Design review of a helical minibinder for a Lokiarchaeota nucleotidyltransferase domain

The target is a putative nucleotidyltransferase domain protein from a Candidatus Lokiarchaeota archaeon. Its site runs from a helical surface carrying Ser73, Ile77 and Tyr89, past a loop bearing Asp52, to Thr112 and a strand containing Tyr158.

Target sequence: MSTDKSFSKVPRLFRNYVSSFFQFLKDKLRGEILSVILYGSIARKNWKRESDVDLLLIVSNKFIEKYESSKISQLTIHFYNEIFGSELYDMMKFHPLSILTLTKKQTKRFRTLFYDIAMDGIILYDPKNIGSKLIEKYKKRIKNKGLKRIYVENDNFYWKRKDVKTGEIIEL

The binder has 64 residues and lays two helices across this site.

Starting sequence: MTELLRRLIRLEERIKEVRDRVRELRMQYERNPAKTGAARRFLRRLKARLRRLERRVADIAAAR

All structures and outcomes here are model predictions, untested by experiment. Each round makes one or more replacements in the working design, the best binder so far, and is compared with it.

With N32Y in place, predicted binding falls. Binder Asn32 sits in the loop between the helices and has no lasting contact with the target. The tyrosine variant cannot be placed reliably, and the contacts do not explain why.

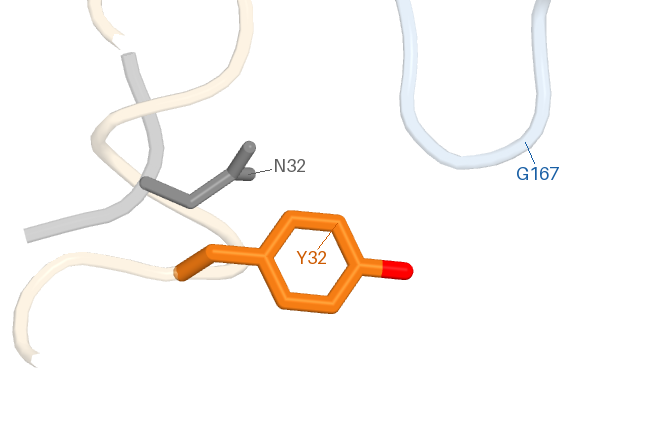
N32Y near target Gly167, with the old side chain in gray, the new one in orange and target residues in blue. Only one of the repeated predictions is pictured each time, with dashes for its possible hydrogen bonds; the text goes by what most predictions agree on, which may be fewer bonds.

Assuming the binder acquires E12V+E13D, the complex is expected to be less stable. On the first helix, Glu12 rests against target Ser73 and Ile77, while Glu13 touches target Ser70 and hydrogen-bonds to Ser73. The variant's position is uncertain. Both new side chains are shorter and less suited to a helix, but their effects cannot be separated.

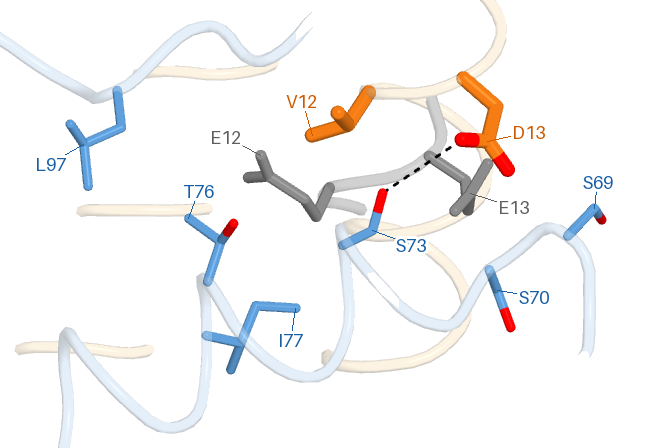
E12V+E13D beside target Ser70, Ser73 and Ile77.

The predicted affinity conferred by E13D+R19W+R64F trails that of the working design. Binder Arg19, on the first helix, forms a salt bridge with target Asp52 and a hydrogen bond to the Leu97 backbone, while the terminal Arg64 only grazes target Asn81 and Phe84. No dependable binding mode emerges. Tryptophan cannot keep the salt bridge, although the other two replacements may also contribute.

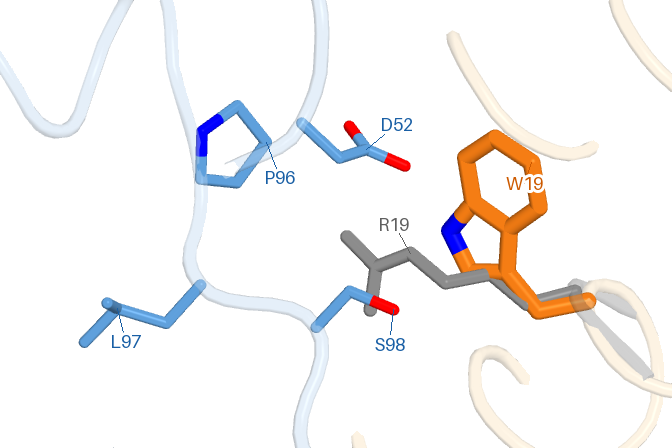
R19W laid onto the earlier pose, with target Asp52, Leu97 and Ser98.

With E12F in place, modelled binding rises. Binder Phe12 keeps the contacts with target Ser73 and Ile77 and adds Thr76. An aromatic ring probably covers this uncharged helical surface better than a carboxylate, which is costly to bury. Elsewhere, binder Arg19 gains a salt bridge to target Asp54, and binder Arg51 loses its hydrogen bond to the target Glu50 backbone. E12F is carried forward.

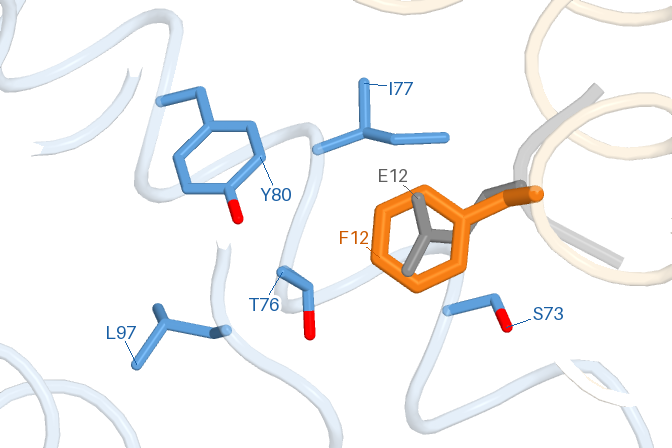
E12F with target Ser73, Thr76, Ile77 and Tyr80.

If the binder takes E13K+Y29M, the modelled complex becomes much less stable. The pair reverses the charge at Glu13, the partner of target Ser73, and removes the ring of Tyr29, which lies on target Val152 and Tyr158 from the end of the first helix. The variant has no trustworthy placement, and either replacement could be responsible.

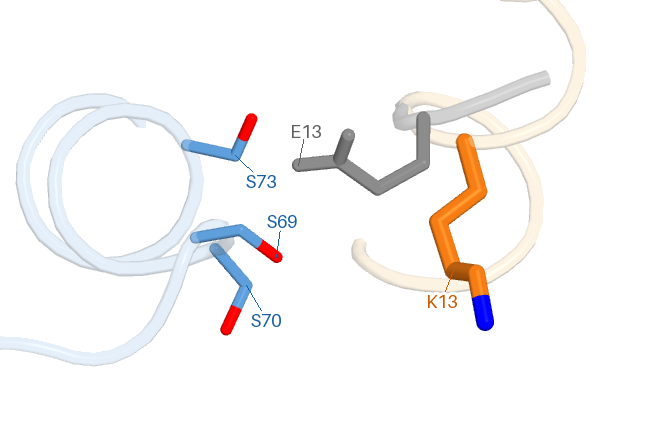
E13K near target Ser69, Ser70 and Ser73.

The computed affinity with D20E+R55E exceeds that of the working design. Asp20 on the first helix has no steady partner, whereas the longer Glu20 forms a salt bridge with target Arg111. On the second helix, Arg55 sits near the similarly charged target Lys93, and Glu55 instead lightly touches Lys93 and Tyr89. Both changes make electrostatic sense, though neither is tried alone. Both are kept.

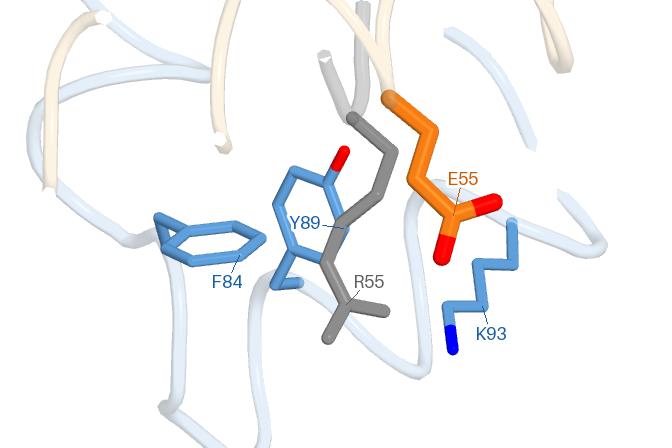
R55E near target Phe84, Tyr89 and Lys93.

With Y29L alone, predicted binding falls sharply. Binder Tyr29 lies against target Val152 and Tyr158, and the leucine variant finds no reliable position. In this binding arrangement, the broad ring seems to provide support that a smaller aliphatic side chain cannot.

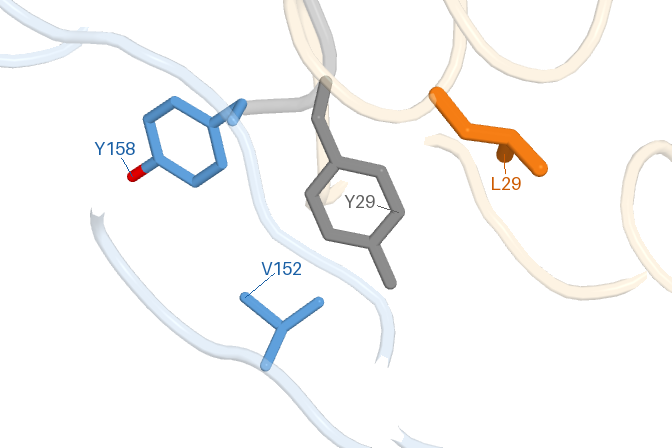
Y29L laid onto the earlier pose, with target Val152 and Tyr158.

Given Y29L+T36I+L43I, the complex is predicted to be far less stable. Thr36 and Leu43, on the binder's second helix, have no steady target contacts at this stage, and the variant's placement is again uncertain. Since Y29L causes a large loss by itself, little can be said of the isoleucines except that they do not rescue it.

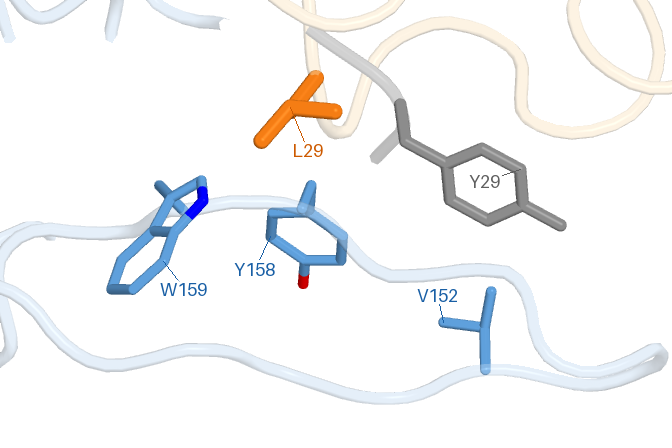
Y29L from this combination, laid onto the earlier pose with target Val152, Tyr158 and Trp159.

The modelled affinity conferred by A58L trails that of the working design. Ala58 on the second helix fits against target Phe84 and Tyr89. Leucine keeps both contacts and adds target Tyr80 and Asn81, so the contacts alone do not explain the loss. The larger side chain may crowd a spot where alanine lets the helix sit close.

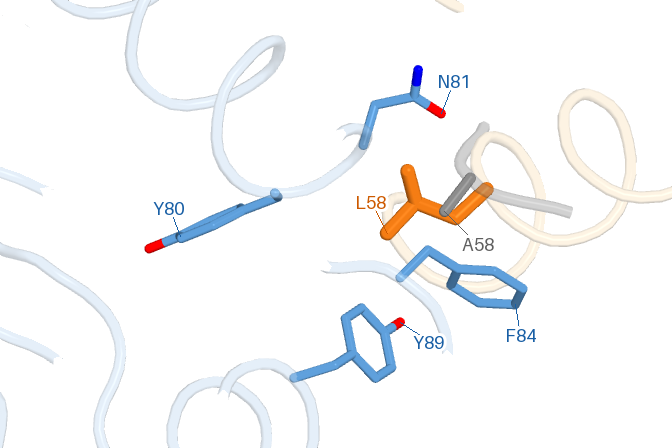
A58L among target Tyr80, Asn81, Phe84 and Tyr89.

With K47Y in place, computed binding drops steeply. Lys47 on the second helix forms a salt bridge with target Asp52, which a neutral tyrosine cannot reproduce. The variant cannot be positioned with confidence, suggesting that the current arrangement relies on this charge pair.

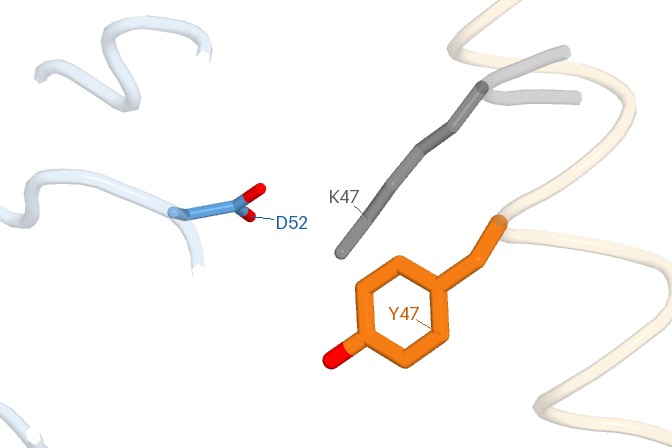
K47Y laid onto the earlier pose, beside target Asp52.

Assuming the binder acquires E13D+K47E, the complex is expected to be much less stable. No reliable pose results. Glu47 would put a negative charge where lysine paired with target Asp52, and Asp13 has less reach toward target Ser73. E13D appears here for a third time but always in company, so its own cost is unknown.

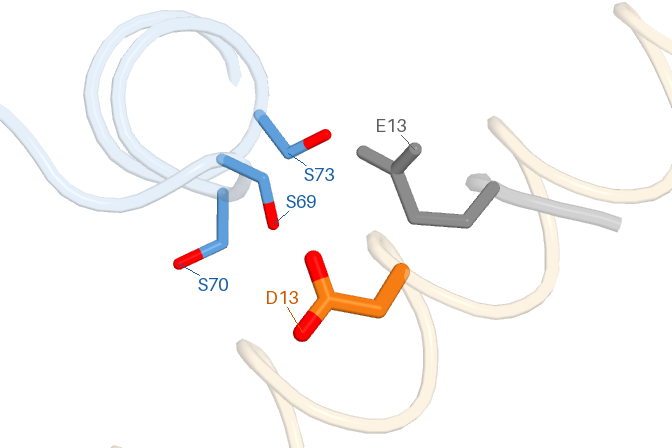
E13D near target Ser69, Ser70 and Ser73.

The predicted affinity with A62G roughly equals that of the working design. Ala62, near the end of the second helix, rests on target Phe84, and glycine only brushes it. That methyl contact appears to contribute little, and the working design stays as it is.

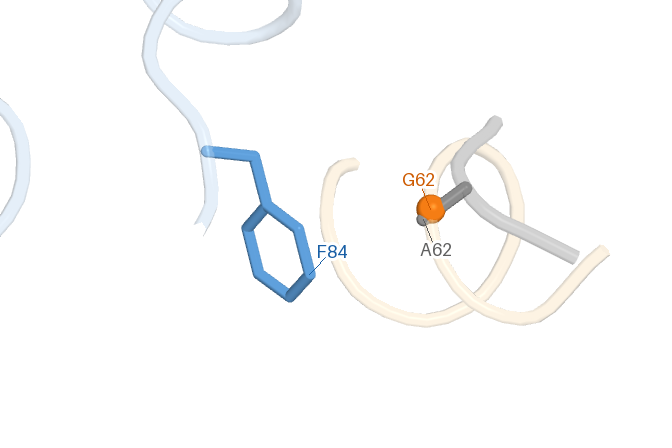
A62G beside target Phe84.

With A61V in place, modelled binding stays about level. Ala61 on the second helix has no steady contact, and valine makes only a glancing one with target Asn81. The salt bridge between binder Arg51 and target Glu50 also disappears. The replacement is not adopted.

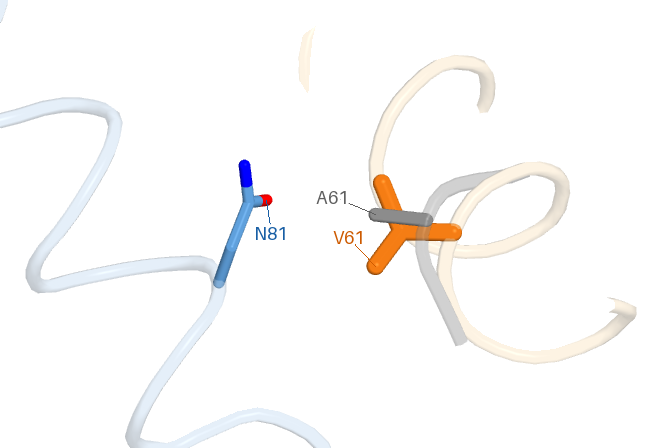
A61V beside target Asn81.

Should the binder take L8P, the computed complex is less stable. Leu8 on the first helix lies against target Ile77. Proline hardly reaches it, and binder Phe12 loses its contact with Ile77 too. Because proline lacks a backbone amide hydrogen, it may distort the helix as well as shrink the hydrophobic patch.

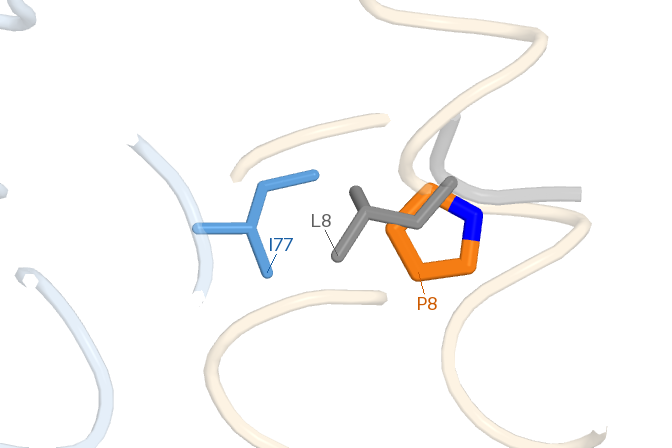
L8P beside target Ile77.

The predicted affinity conferred by K47H falls far below that of the working design. Histidine is shorter than lysine and mostly uncharged at neutral pH, making it a poor substitute in the salt bridge with target Asp52. As with tyrosine and glutamate here, the variant has no dependable placement, which fits a need for positive charge in this arrangement.

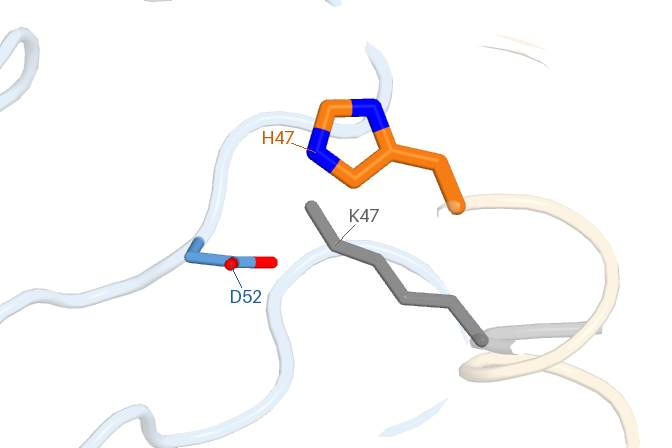
K47H laid onto the earlier pose, beside target Asp52.

With M27E+E30G+A61L in place, predicted binding rises. The binder also shifts on the target. On the first helix, Met27 touches target Thr112 and Leu172, while Glu27 keeps only Thr112. Glu30 has a hydrogen bond to target Tyr158 and a salt bridge to Lys160, which glycine gives up for faint contacts around Tyr158 and Trp159. On the second helix, Leu61 reaches target Tyr80 and Met92, where alanine had no steady partner.

In the new position, binder Leu5 meets target Ile77. Binder Arg23 trades its hydrogen bond with target Tyr39 for contact with Leu100 and comes near the positive Arg111. Two salt bridges go, from binder Arg19 to target Asp54 and from binder Lys47 to target Asp52, so the latter is evidently dispensable in this pose. Glycine may permit the shift while leucine adds hydrophobic contact, but no replacement can be credited separately. All three are carried forward.

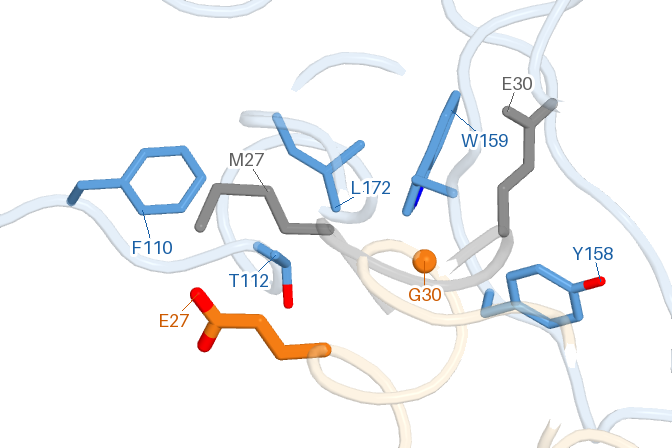
M27E+E30G with the old binder laid onto the new pose, near target Thr112, Tyr158, Trp159 and Leu172.

Once the binder acquires L4R, the complex is predicted to be more stable. Leu4, near the start of the first helix, has no steady contact, and arginine just grazes target Asn81. So light a touch hardly explains the gain, though a charged side chain may suit an exposed position better. L4R is retained.

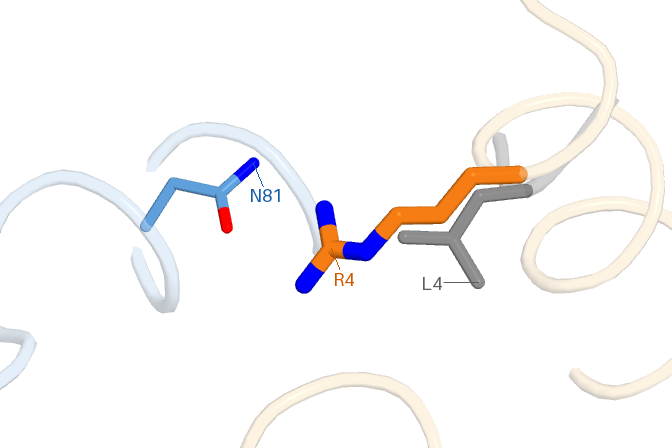
L4R near target Asn81.

The modelled affinity conferred by Y29L+E54H exceeds that of the working design. Binder Leu29 keeps target Tyr158 but loses Val152. On the second helix, His54 preserves the contact with target Pro96 and removes the negative charge that Glu54 held near target Asp52. Binder Arg19 regains its salt bridge to target Asp54 while losing a hydrogen bond to Ser98. Binder Glu27 now hydrogen-bonds to the target Thr112 backbone, and binder Pro33 meets target Lys160.

Y29L alone brought a large predicted loss before the shift. The new pose may tolerate it, or relief of repulsion by His54 may outweigh its cost, and this round cannot distinguish the two. Both replacements enter the working design.

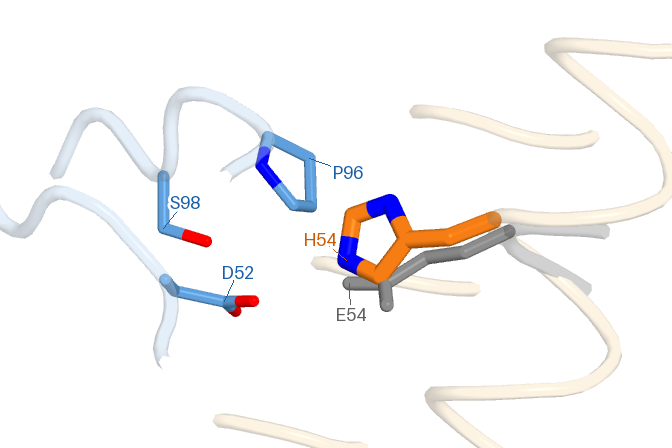
E54H near target Asp52, Pro96 and Ser98.

With E24L in place, computed binding is essentially unchanged. Neither glutamate nor leucine at this first-helix position makes a steady contact, so the added hydrophobicity has nothing on the target to engage. It is not kept.

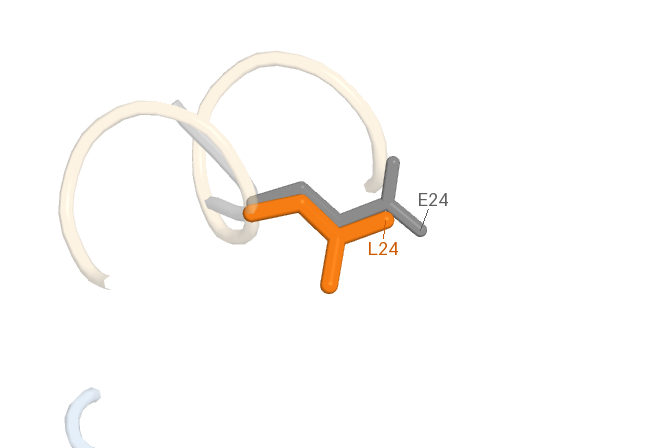
E24L, with no target residue close enough to be drawn.

The best design overall carries L4R+E12F+D20E+M27E+Y29L+E30G+E54H+R55E+A61L. It is predicted to bind far better than the starting design, and its interface is modelled with confidence.

Final sequence: MTERLRRLIRLFERIKEVRERVRELREQLGRNPAKTGAARRFLRRLKARLRRLHERVADILAAR

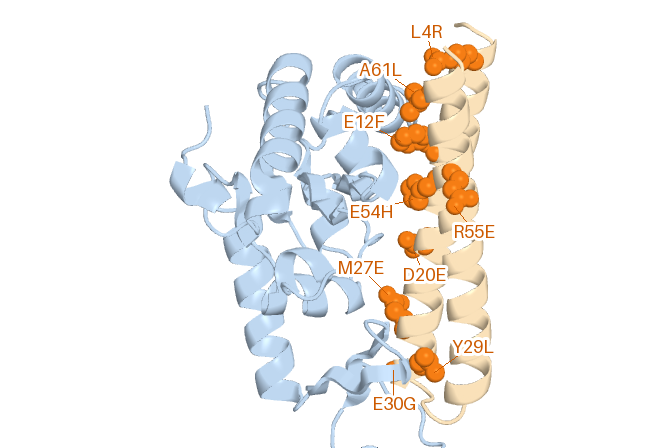
The final complex, with the target in pale blue, the binder in pale orange and side chains that differ from the start as orange spheres.

The predictions favor hydrophobic cover for the target's helical surface. Binder Leu5, Leu8 and Phe12 gather around target Ile77, and Leu61 lies on target Tyr80 and Tyr89. The aromatic ring at position 12 has the most direct support, since it is introduced alone. Binder Glu13 keeps its hydrogen bond to target Ser73, and every variant that changes it fares worse, though always alongside other replacements.

Elsewhere, the models favor matched charges. Binder Arg19 pairs with target Asp52 and Asp54, Glu20 with target Arg111, Arg26 with target Asp116, Arg40 and Arg44 with target Glu153, and Arg51 with target Glu50. The preferred designs also drop the acid at binder position 54 and the base at 55, each of which faced a like charge. Target Tyr158 takes nonpolar contact from binder Leu29 and Pro33.

The predictions argue against proline at position 8, leucine in place of Ala58 and tyrosine at loop position 32, and show no benefit from leucine at 24. Binder positions 29 and 47 need to be judged in context: the original pose favors tyrosine and lysine there, while the shifted design does without both the ring and the salt bridge.